Biochemist: A tyrosine on a helix, close to a leucine and a valine, marks this site on ribosomal RNA large subunit methyltransferase H from an Oscillospiraceae bacterium.

The target is: MLKINIIAIGRLSIKYLNDGVNDYIGRIKRFYNINVIELPEVRPQDDSEKSILSSLEQEGIKIRERLEKNKGVVIALAVEGNRTGTEEFAELITGYSLVSSTINFVIGSHLGLSENVKKSADYLLSLSDMTMTHQFARLMLVEQIYRAATIEKGMKYHRG

Our starting nanobody is: QVQLVETGGGLVQAGGSLRLSCAASGNLSGSVIFGWYRQAPGKQRELVAAIAVNGTKNYADSVQGRFTISRDNAKNAVYLQMNSLTPEDTAVYFCNARNFKRGSSKGFADYWGQGTQVTVSS

Structure prediction before any mutation:
């Protein structure tokens, strides 16, 4: 069974988003061994670029430490990443399962991910051209993972 | 547009070693999974090993511990070091590249080489 880790910076503070993510996590467990790993956000001291980059690098160190404990494919979510449709996302999961039984999705805070985390990823993913909060992006990701699983099994959740 | 060329096949005695190489020509950039597949006479093509751009790799159970896949990203090349060969490893070996292209409607493109024969004598 494919193992999927979602390594995310910060907690879901909005209840309906947390409930939605937990609902989809529960549905995914029939198909994949899925885990959510929440890491603490590092707040910048001020709005300067240097302060933001320092905070992102500190988060990046923690992310890379967790990835070392969960070796596998790394897919990082980034605004500059590859935009994919639903079927293409399902094929991405299937394709990377050829190289590992573990796929790690990495989601940053509203400030994004450090450059070192993005450079170390096997794939950069963009969920949408539209702007969304990082908490909503986590919900969108788990819904798409579930949808991809149903496409793989030929189930009727996805209208093709 | 993209061509894969395998080299390094041949005849070897059981217990011996071979190193296969596959170089991609053309515009192959971005997130690429390289794979080695093999097909013995009368059998279906099977995955031998696969490797992602940052070195994450996987092997078929039948070759685990004997074969090593590696890649050189600057050259768009993939290699298969095959040790402790047995007659059951005799097959045509194919290089595969799966390119997850940005903006592609299919999300990926698959490229295959023509294959190189590996024959292991007992």
């Amino acid at each position: 069974m494919l193992k999927i880790n979602i390594i995310a910076i910060g907690r879901l503070s909005i209840k309906y988003l947390n409930d939605g993510v937990n609902d989809y996590i529960g549905r995914i467990k029939r198909f994949y061994n899925i885990n959510v790993i929440e890491l603490p956000e590092v707040r910048p001291q001020d709005d300067s670029e240097k302060s933001i980059l320092s905070s992102l690098e500190q988060e990046g160190i923690k992310i890379r430490e967790r990835l070392e404990k969960n070796k596998g494919v790394v897919i990082a979510l980034a605004v500059e990443g590859n935009r994919t449709g639903t079927e293409e996302f399902a094929e991405l999961i299937t394709g990377y399962s050829l190289v590992s039984s573990t796929i790690n999705f990495v989601i940053g805070s509203h400030l994004g991910l450090s450059e070192n985390v993005k450079k170390s990823a096997d794939y950069l993913l963009s969920l949408s051209d539209m702007t969304m909060t990082h908490q909503f992006a986590r919900l969108m990701l788990v819904e798409q993972i579930y949808r991809a699983a149903t496409i793989e099994k030929g189930m009727k959740y996805h209208r093709g | 547009q993209v061509q894969l060329v395998e080299t390094g096949g041949g005849l070897v005695q059981a217990g011996g070693s071979l190193r296969l190489s596959c170089a991609a020509s053309g515009n192959l950039s971005g997130s690429v999974i390289f794979g080695w597949y093999r097909q013995a006479p009368g059998k279906q093509r099977e995955l031998v090993a696969a490797i992602a751009v940052n070195g994450t790799k996987n092997y078929a159970d039948s070759v685990q511990g004997r074969f090593t896949i590696s890649r050189d990203n600057a050259k768009n090349a993939v290699y298969l070091q095959m040790n402790s060969l047995t007659p059951e490893d005799t097959a045509v070996y194919f290089c595969n590249a799966r390119n997850f292209k940005r903006g592609s409607s299919k999300g990926f493109a698959d490229y295959w080489g023509q294959g190189t024969q590996v024959t292991v004598s007992s």

Structural biologist: However plausible, the structures and binding effects here are computed, not measured. Numbering runs sequentially along each chain, without an antibody scheme, and every mutation is in the nanobody.

Biochemist: We begin in CDR3 with p.Lys101Gly and p.Phe108Thr. Lys101 has no steady contact, and Phe108 rests on target Glu91. How does this compare with the start?

Structural biologist: It is predicted to outperform it and becomes the current lead. Gly101 makes no steady contact either, but Thr108 adds a hydrogen bond to target Glu91. A hydroxyl probably suits that acid better than a ring does.

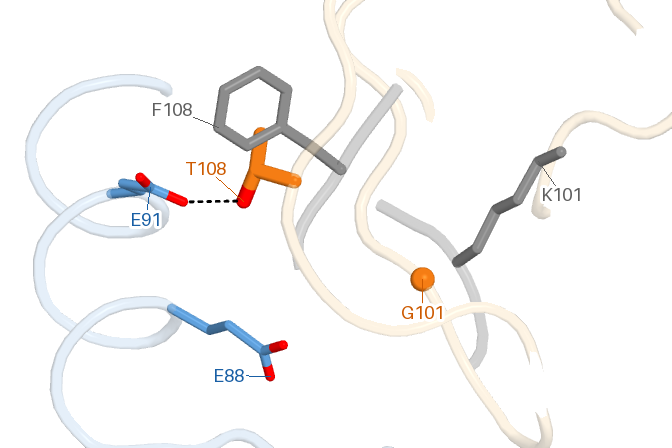
Mutations p.Phe108Thr and p.Lys101Gly by target Glu88 and Glu91, with old side chains gray, new ones orange and target residues blue. In every panel, a dashed line is a polar contact in that particular model; the description keeps to bonds found in a majority of the models.

Biochemist: Do p.Lys57Arg and p.Gly107Asn damage binding? Lys57 in CDR2 grazes target Val99, and Gly107's backbone hydrogen-bonds to target Glu88.

Structural biologist: They don't; predicted binding is stable, and we keep the current lead. Arg57 remains peripheral and Asn107 loses the bond, which appears dispensable.

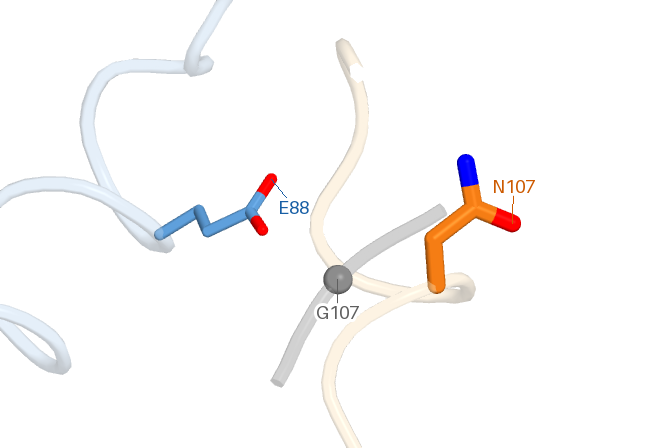
Mutation p.Gly107Asn near target Glu88.

Biochemist: Assume p.Ser31Phe and p.Arg98Trp. Ser31 in CDR1 touches target Tyr123 and bonds through its backbone to Tyr96; Arg98 in CDR3 lies against target Gly95. Does binding drop?

Structural biologist: Yes, it is predicted to drop. Phe31 reaches target Asn82, Asp122 and Tyr123, and Trp98 covers the helix, but CDR2 loses hydrogen bonds to target Asp122 and Gly72. The added bulk may displace that loop.

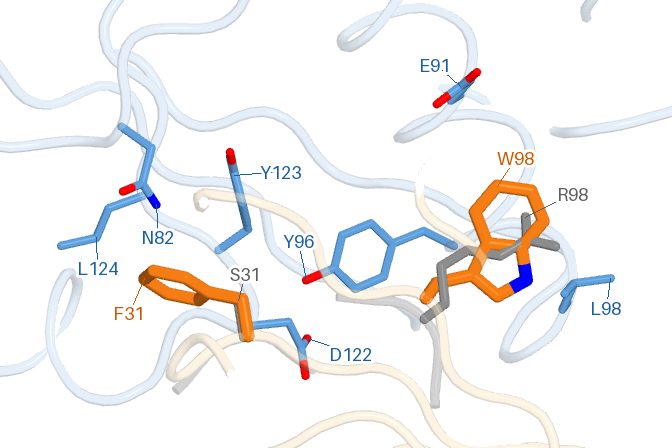
Mutations p.Ser31Phe and p.Arg98Trp with target Asn82, Glu91, Tyr96, Leu98 and Tyr123.

Biochemist: How do p.Asn58Asp, p.Phe100Leu and p.Gly107Pro compare? Asn58 bonds to the backbone of target Leu98, Phe100 nestles against target Leu92, Tyr96 and Tyr123, and Gly107 bonds to target Glu88.

Structural biologist: They fall far short in predicted affinity, and no reliable pose emerges. Losing an amide donor, shrinking the ring or stiffening CDR3 could each be responsible.

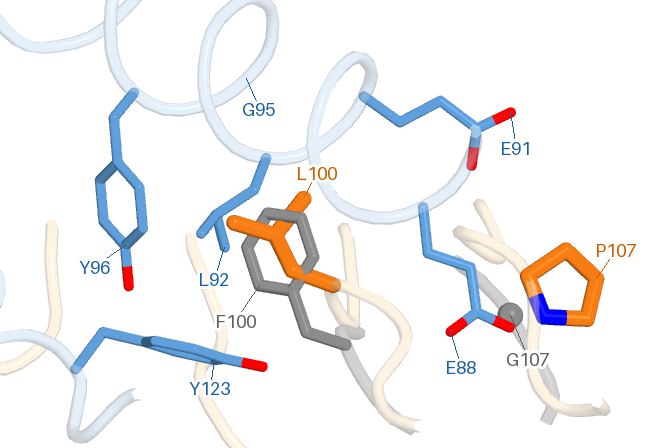
Mutations p.Phe100Leu and p.Gly107Pro, overlaid on the earlier pose, near target Glu88, Leu92, Tyr96 and Tyr123.

Biochemist: Are p.Ile33Leu and p.Asn54Asp harmful? Ile33 covers target Gly95, Tyr96 and Val99; Asn54 bonds to target Asp122 and the backbone of Ser120 and Ala121.

Structural biologist: Yes, predicted binding suffers badly, leaving the pose uncertain. Asp54 would bring negative charge beside target Asp122, and leucine may fit the helix less well.

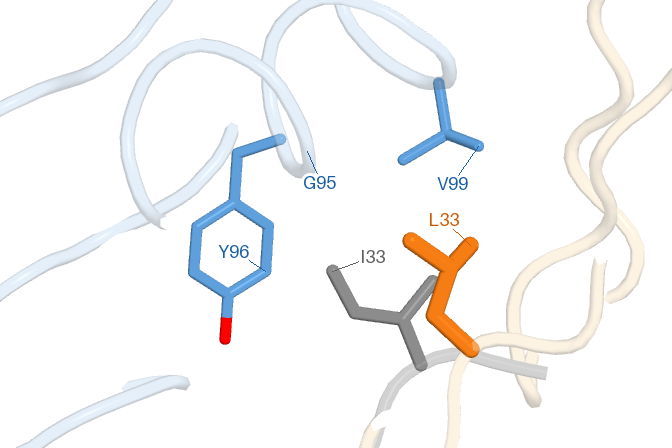
Mutation p.Ile33Leu by target Gly95, Tyr96 and Val99.

Biochemist: Suppose p.Ser31Asn and p.Asn54Ser, where Ser31 meets target Tyr96 and Tyr123, and Asn54 meets target Ser120 through Asp122. Does binding fall?

Structural biologist: No, it is predicted to stay level, so the current lead stands. Asn31 keeps only target Tyr123. Ser54 bonds to target Asp122 through both backbone and side chain, perhaps offsetting the lost bonds.

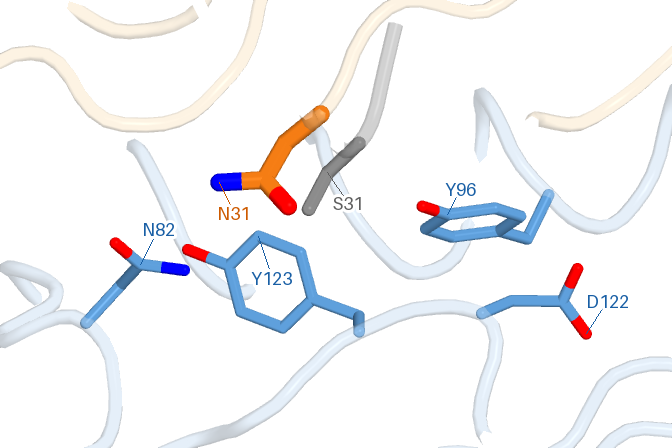
Mutation p.Ser31Asn with target Asn82, Tyr96, Asp122 and Tyr123.

Biochemist: How about p.Thr56Ile, p.Arg102Thr and p.Asp110Glu? Thr56 bonds to target Gly72 and touches Val73 and Val99. Arg102 bonds to target Glu80 and Asn82, while Asp110 has no steady partner.

Structural biologist: This variant is predicted to outperform the current lead and replaces it. Ile56 rests on target Val99, Thr102 bonds to target Glu88 through backbone and hydroxyl, and our Arg98 gains a salt bridge to target Glu91. These gains may outweigh placing Glu110 near that same acid.

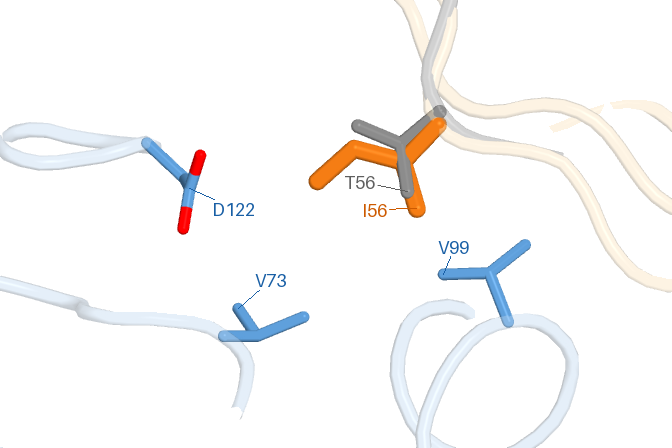
Mutation p.Thr56Ile by target Val73, Val99 and Asp122, with the old binder overlaid on the new pose.

Biochemist: Do p.Lys57Ser, p.Arg98Ile and p.Ser104Asp hurt? Arg98 holds that salt bridge, Lys57 skims target Val99, and Ser104 skims target Gly85 and Glu88.

Structural biologist: No, predicted binding holds steady, and the current lead stays. The new side chains make little or no contact, but the pose shifts and CDR2 gains contacts with target Ser120 and Asp122. The salt bridge seems replaceable.

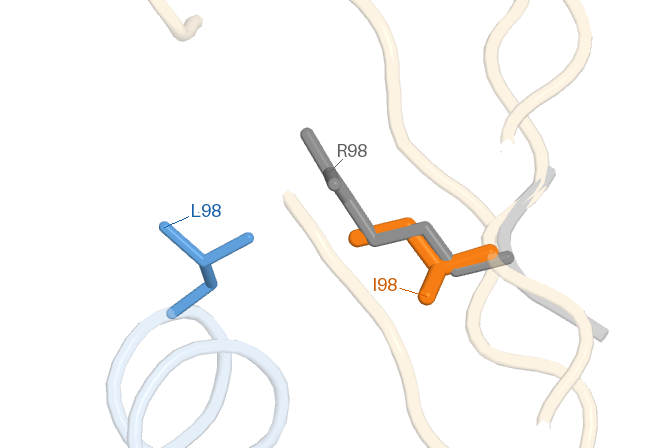
Mutation p.Arg98Ile near target Leu98, with the old binder overlaid on the new pose.

Biochemist: Assume p.Ile33Tyr, p.Phe100Thr and p.Gly101Thr. Ile33 sits on target Gly95 and Tyr96, Phe100 on target Glu88, Leu92, Tyr96 and Tyr123, and Gly101's backbone bonds to target Glu88. Does affinity decline?

Structural biologist: Yes, it is predicted to drop steeply, with no dependable pose. Tyrosine may crowd the helix, while the threonines could leave a cavity and restrict the loop.

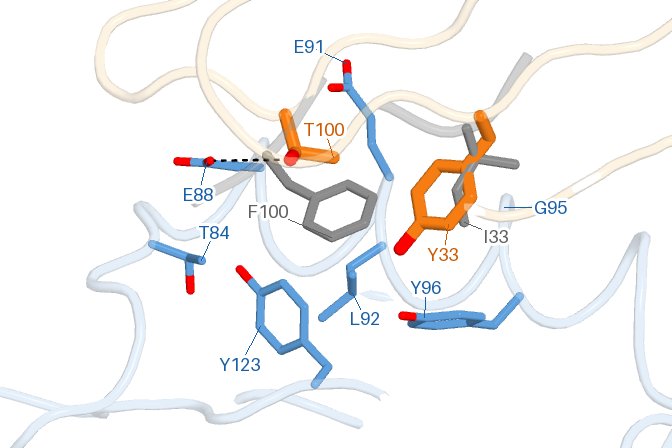
Mutations p.Phe100Thr and p.Ile33Tyr with target Glu88, Leu92, Gly95, Tyr96 and Tyr123.

Biochemist: Where do p.Val32Asp and p.Asn54Thr leave us? Val32 has no steady contact, and Asn54 now bonds only to target Asp122.

Structural biologist: Ahead in predicted affinity, so this becomes the current lead. Asp32 touches target Tyr123, Thr54 packs against target Asp122 and bonds through backbone and hydroxyl, and Ile56 reaches target Gly72 and Val73. A better-seated CDR2 may be the reason, although Arg98's salt bridge goes.

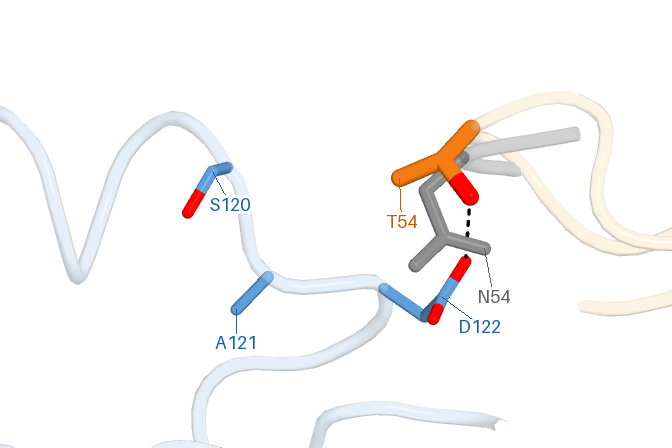
Mutation p.Asn54Thr by target Ser120, Ala121 and Asp122, with the old binder overlaid on the new pose.

Biochemist: Is there a cost to p.Thr54Asn, p.Asn58Met and p.Gly103Gln? Thr54 grips target Asp122, Asn58 bonds to target Leu98's backbone, and Gly103 brushes target Arg83 and Glu88.

Structural biologist: Yes, predicted binding suffers greatly. Gln103 meets target Arg83 and Met58 spreads over target Leu98 through Ser100, but methionine forfeits the hydrogen bond, and Asn54 loses its backbone bond. Extra packing apparently cannot compensate.

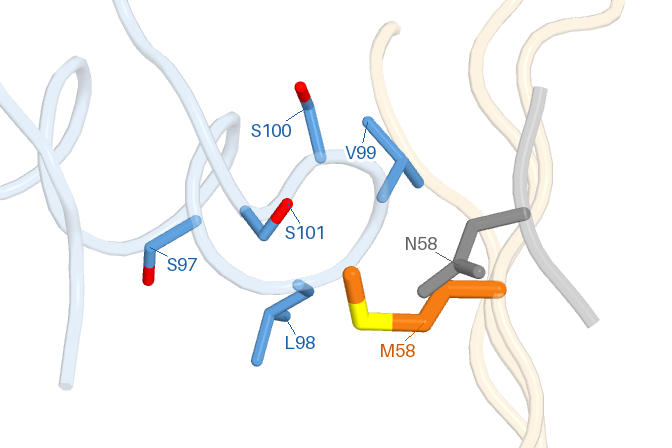
Mutation p.Asn58Met by target Leu98, Val99 and Ser100.

Biochemist: Take p.Thr54Asn with p.Ser104Asn and p.Thr108Tyr instead. Thr54 holds target Asp122, Ser104 hardly reaches the target, and Thr108 bonds to target Glu91. Does binding weaken?

Structural biologist: Yes, it is predicted to drop sharply. Tyr108 touches target Glu88 and Glu91 without hydrogen bonding, Asn104 has no steady partner, and Asn54 again lacks the backbone bond. The threonines probably fit these acids better.

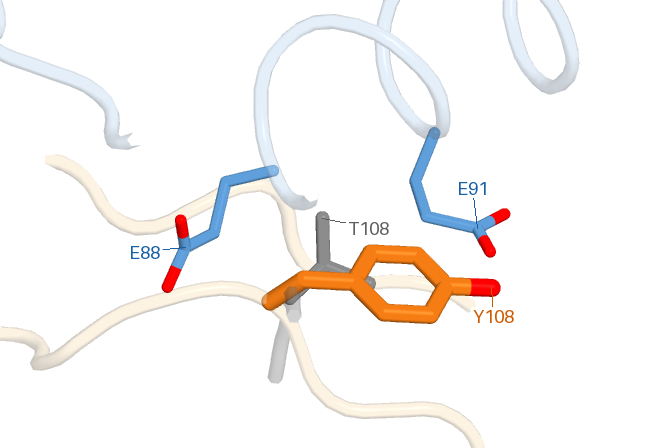
Mutation p.Thr108Tyr by target Glu88 and Glu91.

Biochemist: How do p.Ile51His and p.Asn58Tyr measure up? Ile51 just brushes target Val99, and Asn58 bonds to target Leu98.

Structural biologist: They are predicted to fall far short. Tyr58 lies on target Leu98 and Val99 without the hydrogen bond, and our Ala50 loses target Leu98. His51 stays marginal, though it might disturb the nanobody's fold.

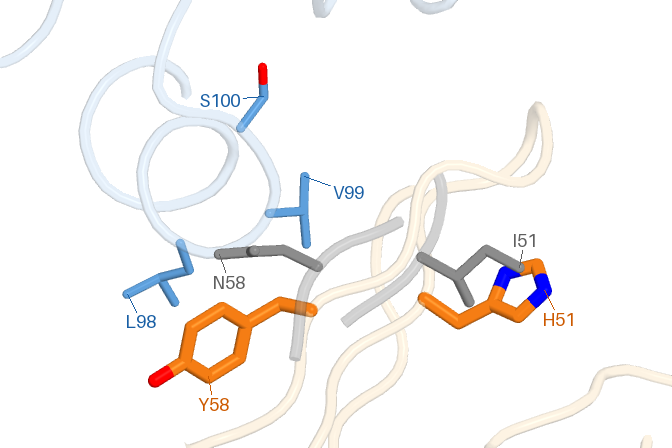
Mutations p.Asn58Tyr and p.Ile51His with target Leu98, Val99 and Ser100.

Biochemist: Do p.Ile51Leu and p.Ile56Thr impair binding? Ile51 grazes target Val99, while Ile56 spans target Gly72, Val73, Val99 and Ser100.

Structural biologist: They do, severely, in the prediction. Thr56 keeps only target Val99, suggesting that this patch prefers a larger nonpolar group. Leu51's contact is unchanged, but an internal effect remains possible.

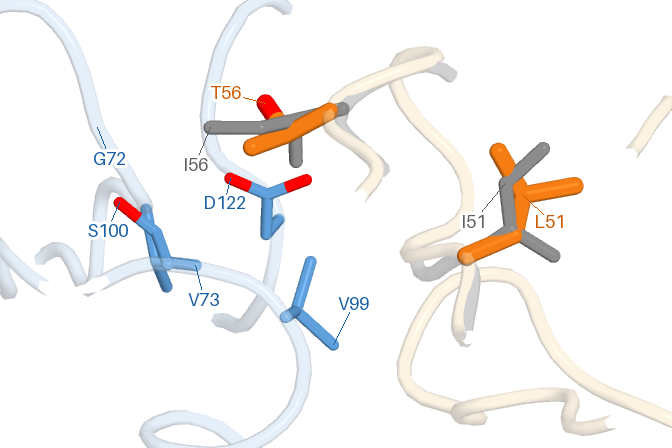
Mutations p.Ile56Thr and p.Ile51Leu with target Gly72, Val73, Val99 and Ser100.

Biochemist: Suppose p.Ile33Leu, p.Lys57Glu and p.Gly107Glu. Ile33 covers target Gly95, Tyr96 and Val99; Lys57 skims target Val99, and Gly107 target Glu87, Glu88 and Glu91. Is binding reduced?

Structural biologist: Yes, it is predicted to drop. Leu33 retains only target Gly95, and our Gly101 and Thr102 lose their backbone bonds to target Glu88, perhaps because that acid repels Glu107. Glu57 remains peripheral.

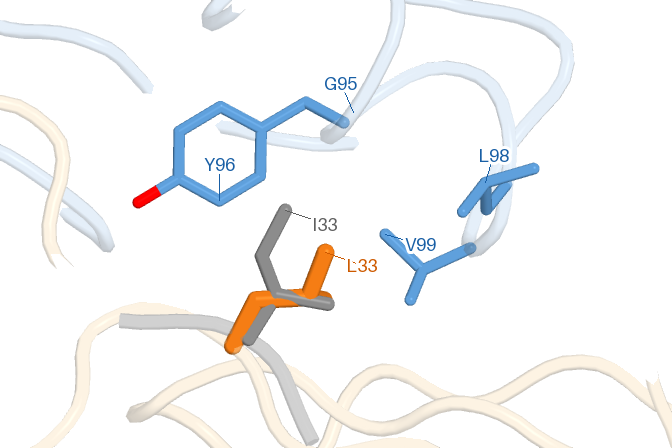
Mutation p.Ile33Leu with target Gly95, Tyr96, Leu98 and Val99.

Biochemist: How do p.Ala52Tyr, p.Phe100Gln and p.Gly103Asp fare? Ala52 tucks against target Tyr96 and Asp122, Phe100 against target Glu91, Leu92, Tyr96 and Tyr123, and Gly103 brushes target Arg83 and Glu88.

Structural biologist: Far below the current lead in predicted affinity, without a trustworthy pose. Tyr52 may not fit, and glutamine probably replaces the ring poorly. Every Phe100 replacement loses the pose, though always alongside other mutations.

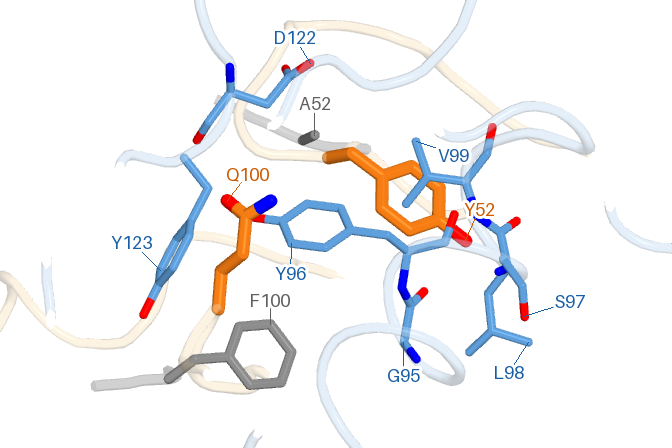
Mutations p.Phe100Gln and p.Ala52Tyr, overlaid on the earlier pose, near target Tyr96, Asp122 and Tyr123.

Biochemist: Do p.Ile51Asn, p.Thr102Ile and p.Ser104Asp damage binding? Thr102 bonds to target Glu88, while Ile51 and Ser104 scarcely touch the target.

Structural biologist: They do; predicted binding suffers heavily. Ile102 meets target Asn82 and gives up the Glu88 bonds, a likely cause. Asp104 has no steady contact and is tolerated in an earlier round. Asn51 stays marginal, so contacts cannot explain any part it plays.

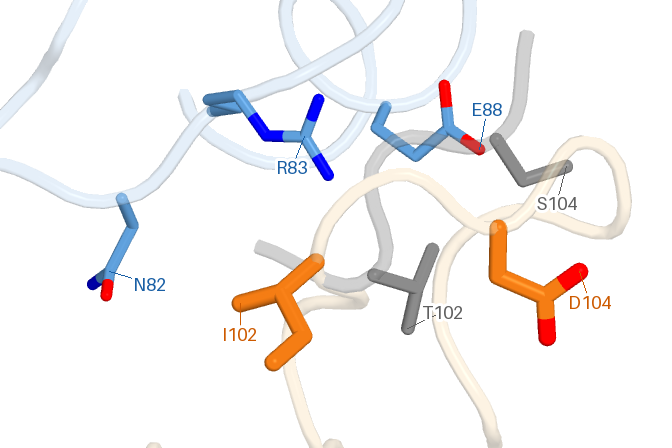
Mutations p.Thr102Ile and p.Ser104Asp with target Asn82, Arg83 and Glu88.

Biochemist: Which design is best overall?

Structural biologist: The current lead, carrying p.Val32Asp, p.Asn54Thr, p.Thr56Ile, p.Lys101Gly, p.Arg102Thr, p.Phe108Thr and p.Asp110Glu. It is predicted to bind far better than the start, with a confidently modelled interface.

Its sequence is: QVQLVETGGGLVQAGGSLRLSCAASGNLSGSDIFGWYRQAPGKQRELVAAIAVTGIKNYADSVQGRFTISRDNAKNAVYLQMNSLTPEDTAVYFCNARNFGTGSSKGTAEYWGQGTQVTVSS

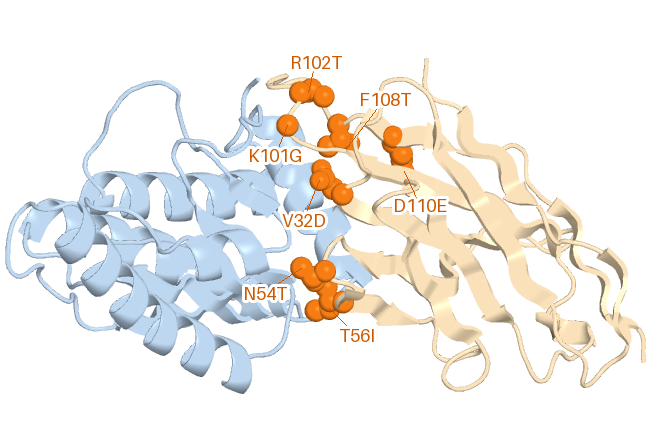
The final complex, with the target pale blue, the binder pale orange and side chains that differ from the start as orange spheres.

Biochemist: So what does this target want from a binder?

Structural biologist: The predictions favor a nonpolar center: Phe100 against target Leu92, Tyr96 and Tyr123, Ile33 over target Gly95, Tyr96 and Val99, Ile56 by target Val73 and Val99, and a small Ala52. Around it, they favor compact hydrogen-bond donors: Thr54 for target Asp122, Thr102 for target Glu88, Thr108 for target Glu91 and Asn58 for target Leu98's backbone.

Because the mutations come in groups, each preference is an inference. Binder positions 57 and 98 appear to allow some variety, but the predictions discourage trading hydrogen bonds for bulk, removing the ring at 100, altering Ile51, or putting acids at 54 and 107, beside the target's own.